Engineer: The target is the putative Se/S carrier protein-like domain-containing protein from Clostridia.

Target sequence: MNDYIATFHTHLAAIMAHRALSALNVSARMMPVPRALSSSCGTCVRYSADDANTKAMGEDCESVFIVHPGKKEEYELIYSQE

Starting nanobody, numbered sequentially along the chain: QVQLVETGGGLVQPGGSLRLSCTASGFTFSYYEMNWVRQAPGKGLEWLSGISSSGKYTYYADSVKGRFTISRDNAKNTLYLQMNSLQPDDTAVYFCARGFSSGNIEGLQYWGQGTQVTVSS

Analyst: All structures and outcomes here are computed predictions, untested by experiment.

Engineer: Is p.Ser101Arg, in the binder's CDR3, bad news for binding?

Analyst: No, it's predicted to be good news, and this mutant becomes the best design so far. Serine's backbone hydrogen-bonds to target Lys55, whereas arginine lies against target Tyr79 and Gln81 and hydrogen-bonds to the latter. Binder Phe100 also shifts from target Thr54 and Lys55 to Leu77 and Ser80, so the benefit may involve the wider loop.

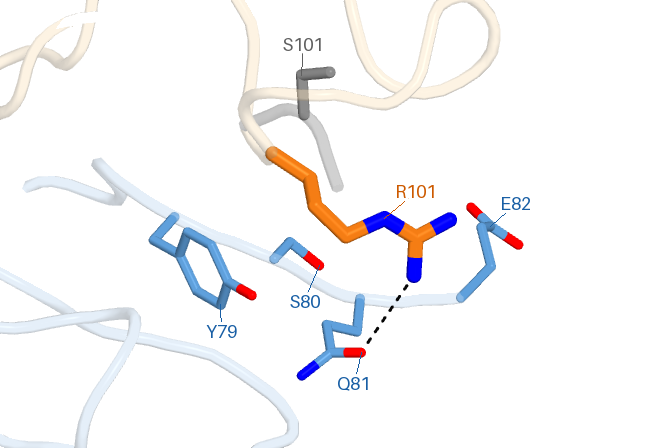
The p.Ser101Arg site, with the old binder laid onto the new pose, shows the old side chain in gray, the new in orange and target Tyr79 to Glu82 in blue. In every panel, a dashed line is a polar contact in that particular model; the text counts only contacts that most of the models share.

Engineer: Does p.Ser52Gly, in CDR2, tend to improve or spoil binding?

Analyst: It tends to spoil predicted binding severely. The serine hydrogen-bonds to target Asp51, and the mutant has no reliable placement on the target. Losing the hydroxyl probably removes an anchor, and glycine may also loosen the loop.

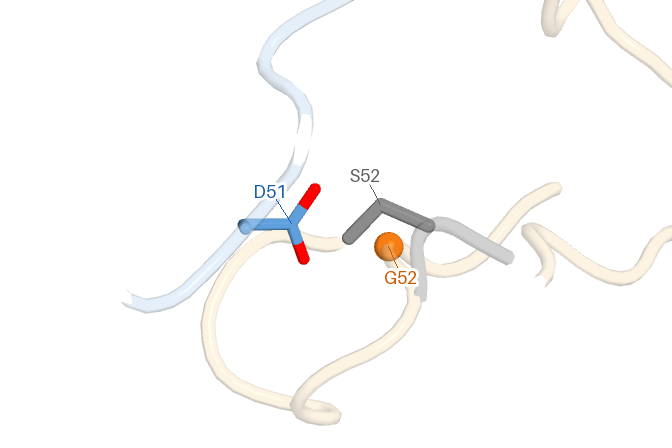
The p.Ser52Gly mutation is shown beside target Asp51.

Engineer: Is p.Glu33Tyr, in CDR1, an upgrade over the best design so far?

Analyst: No, it's a large predicted downgrade. Glutamate hydrogen-bonds to target Thr54, while tyrosine leaves the complex uncertain. A bulky neutral ring is probably a poor substitute for the carboxylate.

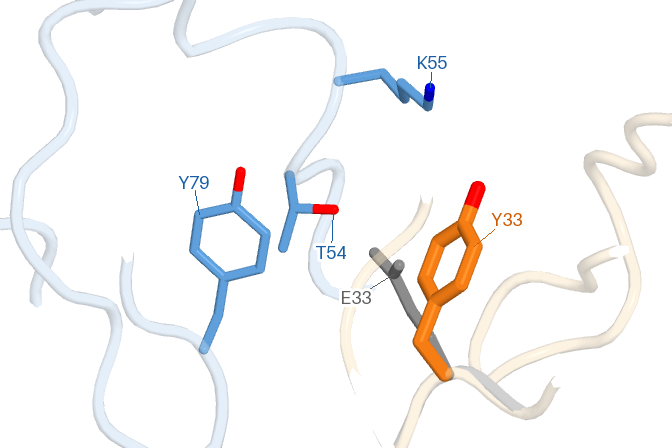
The p.Glu33Tyr mutant is laid onto the earlier pose, with target Thr54, Lys55 and Tyr79.

Engineer: Is p.Ser54Arg, in CDR2, bad news for binding?

Analyst: Yes, it's predicted to be very bad news. Serine sits against target Asp51, hydrogen-bonding through backbone and side chain. Arginine offers a complementary charge, yet no convincing complex emerges, perhaps because it is too large for this turn.

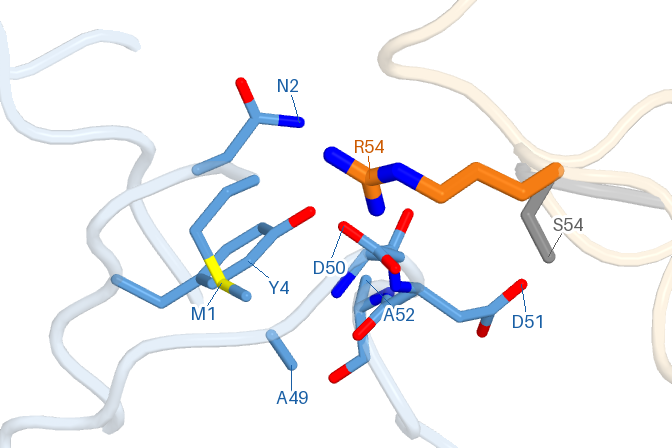
The p.Ser54Arg mutant is laid onto the earlier pose, with target residues including Tyr4, Asp50 and Asp51.

Engineer: Does p.Tyr57Lys, also in CDR2, improve or spoil binding?

Analyst: It's expected to spoil it badly. Tyrosine rests on target Asp51, and the lysine mutant cannot be placed with confidence. The broad ring seems more useful here than a flexible positive side chain.

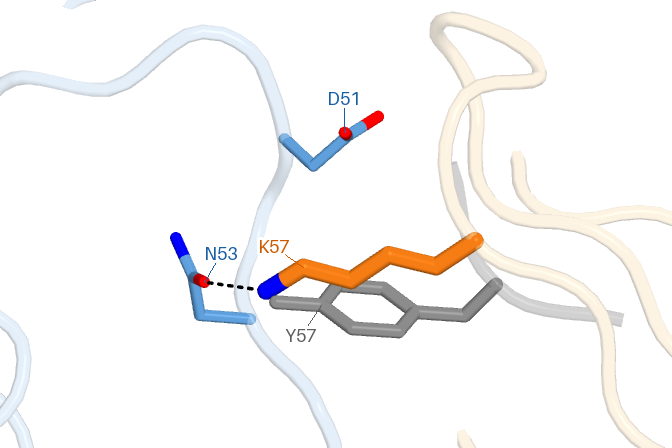
The p.Tyr57Lys mutation is shown with target Asp51 and Asn53.

Engineer: Is p.Ser102Lys, in CDR3, an upgrade?

Analyst: No, it's a predicted downgrade. Serine only grazes target Lys55, and with lysine the binder's position becomes uncertain. Charge repulsion is possible, but so faint a contact doesn't explain the result.

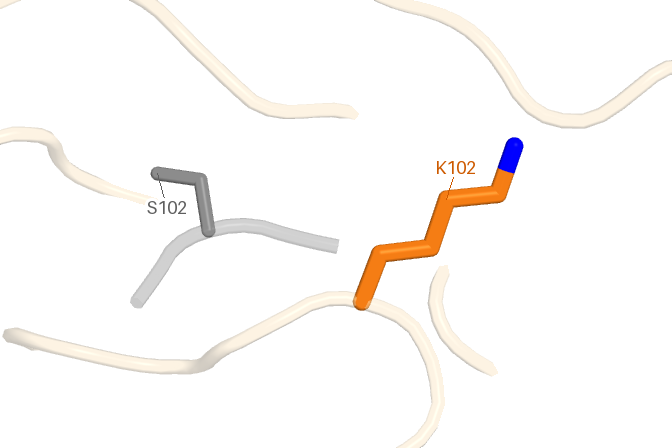
The p.Ser102Lys mutant is laid onto the earlier pose, with no target residue near enough to draw.

Engineer: Is p.Tyr31Lys, in CDR1, bad news?

Analyst: Yes, very bad news for modelled binding. Tyrosine covers target Ile66, His68 and Glu76, whereas lysine yields no dependable arrangement. Despite the glutamate, this patch apparently favors a flat ring over a positive charge.

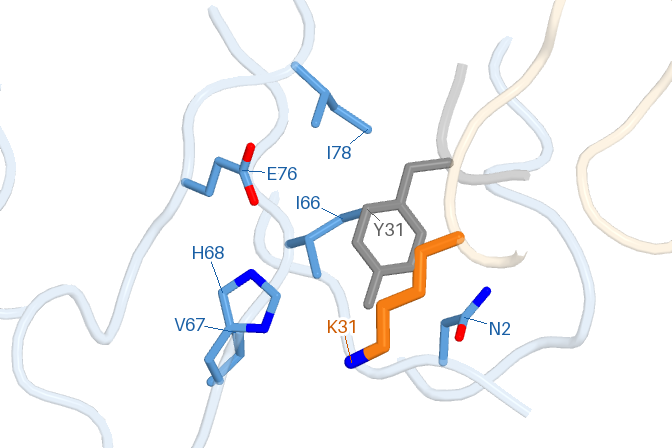
The p.Tyr31Lys mutation is shown with target residues including Ile66, His68 and Glu76.

Engineer: Does p.Arg101Ala tend to improve or spoil binding?

Analyst: It's predicted to spoil it greatly. Arginine leans on target Tyr79 and Gln81 and hydrogen-bonds to Gln81, while the mutant has no trustworthy fit. A methyl group presumably lacks both the reach and the polarity.

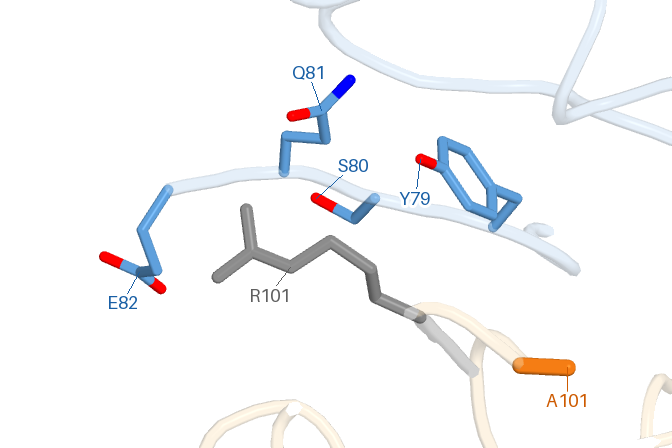
The p.Arg101Ala mutant is laid onto the earlier pose, with target Tyr79 to Glu82.

Engineer: Is p.Arg101Tyr an upgrade over the best design so far?

Analyst: No, it's a computed downgrade. Tyrosine gives up arginine's contacts with target Tyr79 and Gln81 and merely brushes Lys55. Binder Phe100 leaves target Leu77 and Ser80 and returns to Lys55, suggesting that bulk alone cannot hold the loop where arginine does.

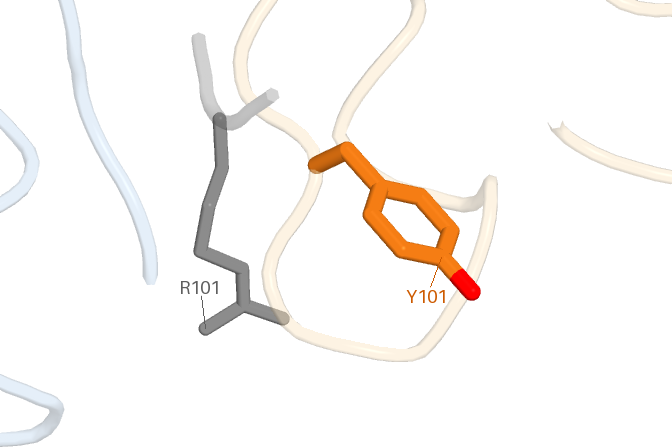
The p.Arg101Tyr site is shown with the old binder laid onto the new pose and no target residue near enough to draw.

Engineer: Is p.Phe100Leu, in CDR3, bad news for binding?

Analyst: No, it's good news in the predictions, and the mutation is carried forward. Like phenylalanine, leucine nestles against target Leu77, Ile78, Tyr79 and Ser80, with a backbone-to-backbone hydrogen bond to Ser80. Binder Arg101 trades its packing against target Tyr79 for a hydrogen bond to the Ser80 backbone. The smaller hydrophobic side chain may let its neighbor settle better.

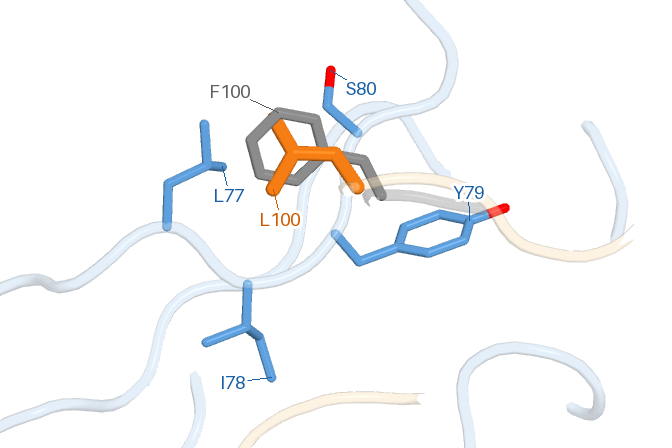
The p.Phe100Leu mutation is shown with target Leu77 to Ser80.

Engineer: Does p.Ser53Lys, in CDR2, improve or spoil binding?

Analyst: It spoils predicted binding sharply. Serine hydrogen-bonds to the backbone of target Ala52, and lysine leaves no credible bound arrangement. So close an approach to the main chain probably leaves little room for a long residue.

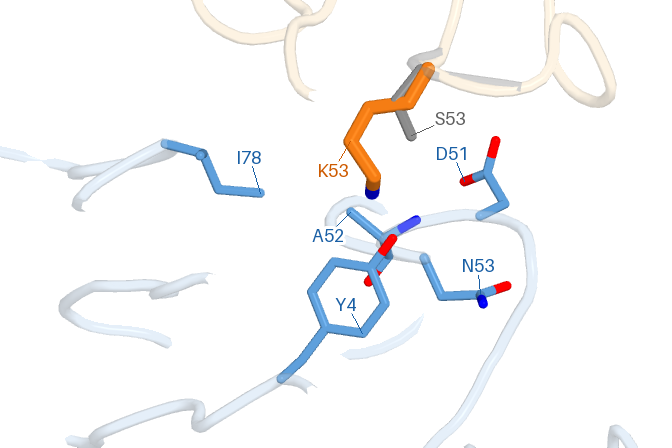
The p.Ser53Lys mutant is laid onto the earlier pose, with target Tyr4, Asp51, Ala52, Asn53 and Ile78.

Engineer: Is p.Tyr32Asp, in CDR1, an upgrade?

Analyst: No, it's a major predicted downgrade. Tyrosine hydrogen-bonds to target Glu76 and lies against Ile78, while the mutant's placement is unresolved. Aspartate likely loses the hydrophobic contact and may repel that glutamate.

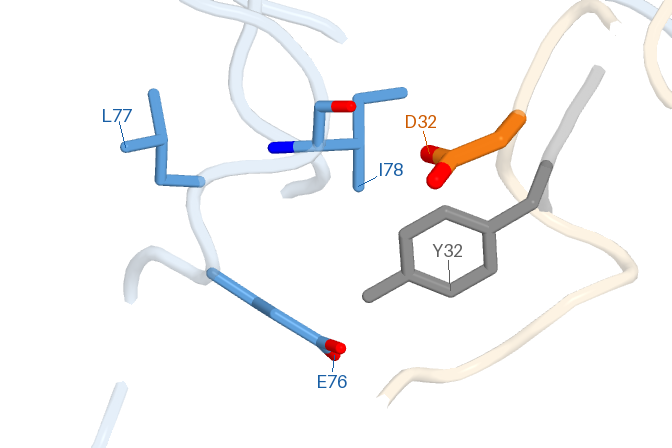
The p.Tyr32Asp mutation is shown with target Glu76, Leu77 and Ile78.

Engineer: Is p.Leu100Val bad news for binding?

Analyst: Yes, it's expected to be bad news. Valine keeps leucine's contacts with target Leu77 through Ser80, but binder Arg101 loses its hydrogen bond to the target's Ser80 backbone. A shorter side chain, branched near the main chain, may position the loop less well.

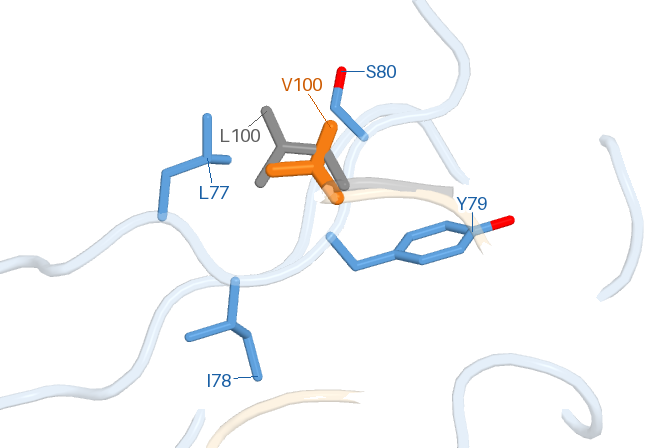
The p.Leu100Val mutation is shown with target Leu77 to Ser80.

Engineer: Does p.Glu33Ser tend to improve or spoil binding?

Analyst: It tends to spoil modelled binding severely. Glutamate reaches target Thr54 for a hydrogen bond, and serine gives no reliable complex. Since tyrosine also fares poorly, the position seems to need glutamate's length, charge or both.

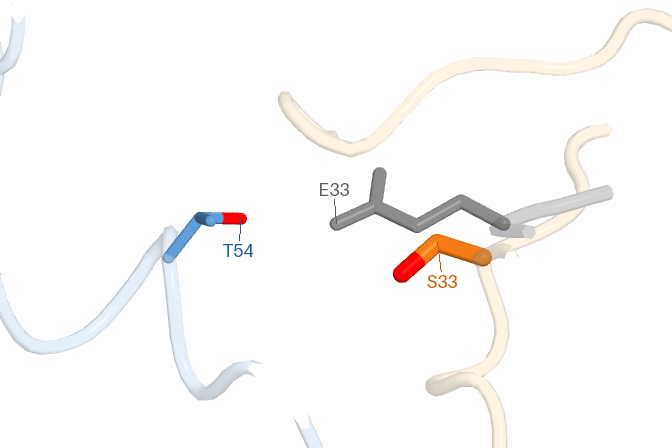
The p.Glu33Ser mutation is shown beside target Thr54.

Engineer: With binder Leu100 now present, is p.Arg101Ala an upgrade?

Analyst: No, it's a predicted downgrade, though milder than before. Arginine's hydrogen bonds to target Ser80 and Gln81 disappear, and alanine only skims Tyr79 and Ser80. The other contacts persist, which points to arginine's own interactions being valuable.

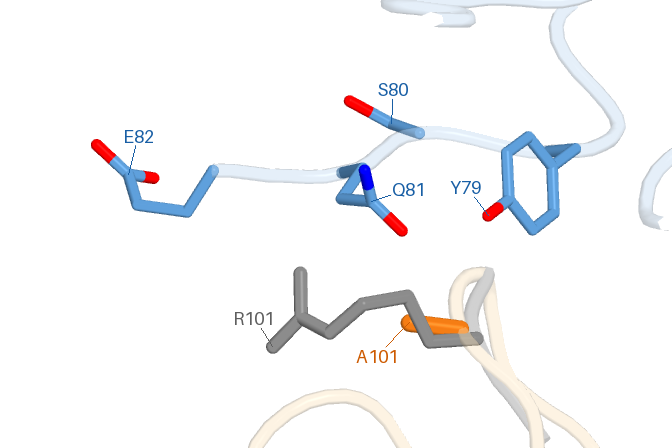
The p.Arg101Ala mutation is shown with target Tyr79 to Glu82.

Engineer: Is p.Tyr57Lys bad news on this background?

Analyst: Yes, it's again predicted to be very bad news. Lysine keeps tyrosine's hydrogen bond to target Asn53 but loses the packing against Asp51 and Asn53. Nearby, binder Ser53 switches its hydrogen bond from target Ala52 to Asp51, and binder Lys56 gains a salt bridge to target Asp50. These polar contacts apparently cannot make up for the ring.

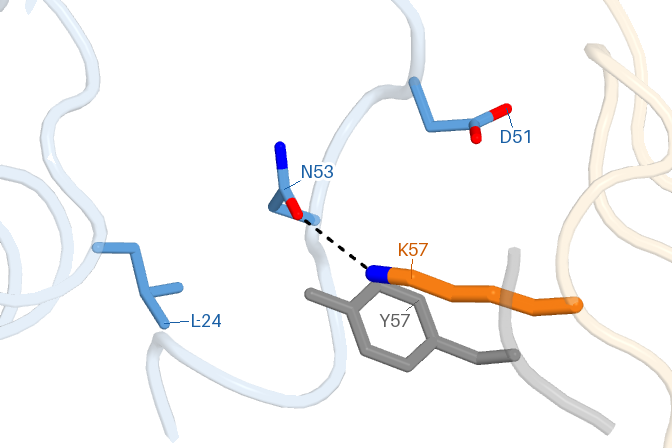
The p.Tyr57Lys mutation is shown with target Leu24, Asp51 and Asn53.

Engineer: Does p.Ser54Gly improve or spoil binding?

Analyst: It improves predicted binding, and the mutation is kept. Glycine gives up serine's side-chain contacts with target Asp51 but retains the backbone hydrogen bond. The backbones of binder Gly55 and Lys56 now bond to that aspartate too, and Lys56 also bonds to target Asn53. Glycine's small size and flexibility may let the turn wrap around the carboxylate, consistent with arginine's poor showing here.

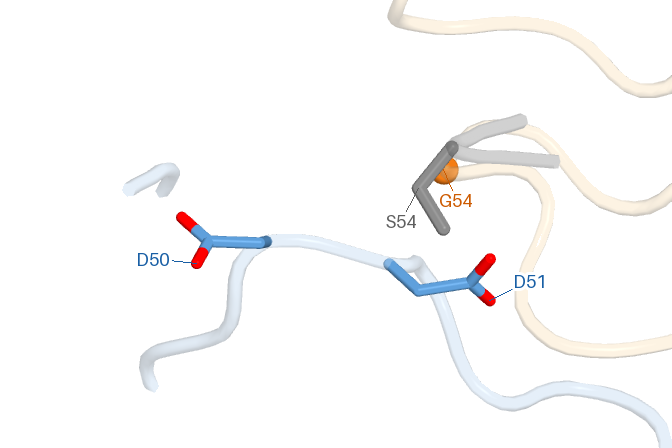
The p.Ser54Gly mutation is shown with target Asp50 and Asp51.

Engineer: Is p.Arg101Leu an upgrade over the best design so far?

Analyst: No, it's a steep predicted downgrade. Leucine rests on target Tyr79 but loses arginine's packing and hydrogen bonds at Ser80 and Gln81. Hydrophobic contact alone seems insufficient at this polar spot.

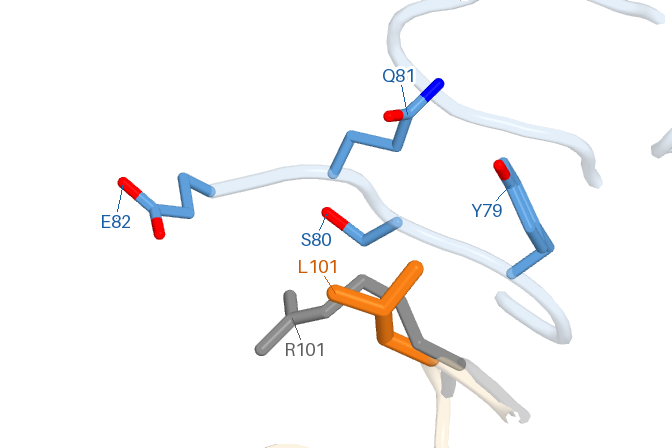
The p.Arg101Leu mutation is shown with target Tyr79 to Glu82.

Engineer: Which design is best overall?

Analyst: The one combining p.Ser54Gly, p.Phe100Leu and p.Ser101Arg. Its predicted binding is far better than the starting nanobody's, and its interface is modelled with confidence.

Its sequence: QVQLVETGGGLVQPGGSLRLSCTASGFTFSYYEMNWVRQAPGKGLEWLSGISSGGKYTYYADSVKGRFTISRDNAKNTLYLQMNSLQPDDTAVYFCARGLRSGNIEGLQYWGQGTQVTVSS

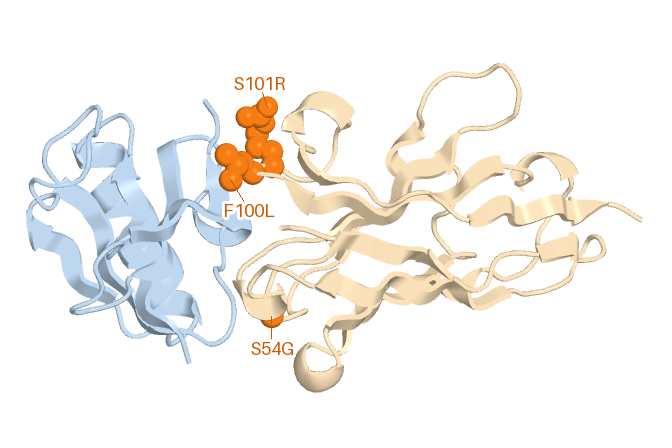
The whole final complex shows the target in pale blue and the binder in pale orange, with side chains that differ from the start as orange spheres.

Engineer: What does this target want from a binder?

Analyst: Around target Asp51 to Asn53, the predictions favor a compact CDR2 turn: binder Ser52 and Ser53 for hydrogen bonds, Gly54 for a close backbone approach, and the Tyr57 ring for packing. In CDR1, they favor Tyr31 against target Ile66 and His68, Tyr32 against target Glu76 and Ile78, and Glu33 reaching target Thr54. Along target Leu77 to Gln81, they prefer leucine at binder position 100 over phenylalanine or valine, followed by the long hydrogen-bond donor Arg101.

They disfavor long, positively charged side chains at binder positions 53, 54 and 102, charged replacements for those tyrosines, and giving up the hydrogen-bonding side chains of Glu33, Ser52 or Arg101. In these predictions, an acidic target residue nearby is not reason enough to add lysine or arginine, because the side chain's shape also has to suit the site.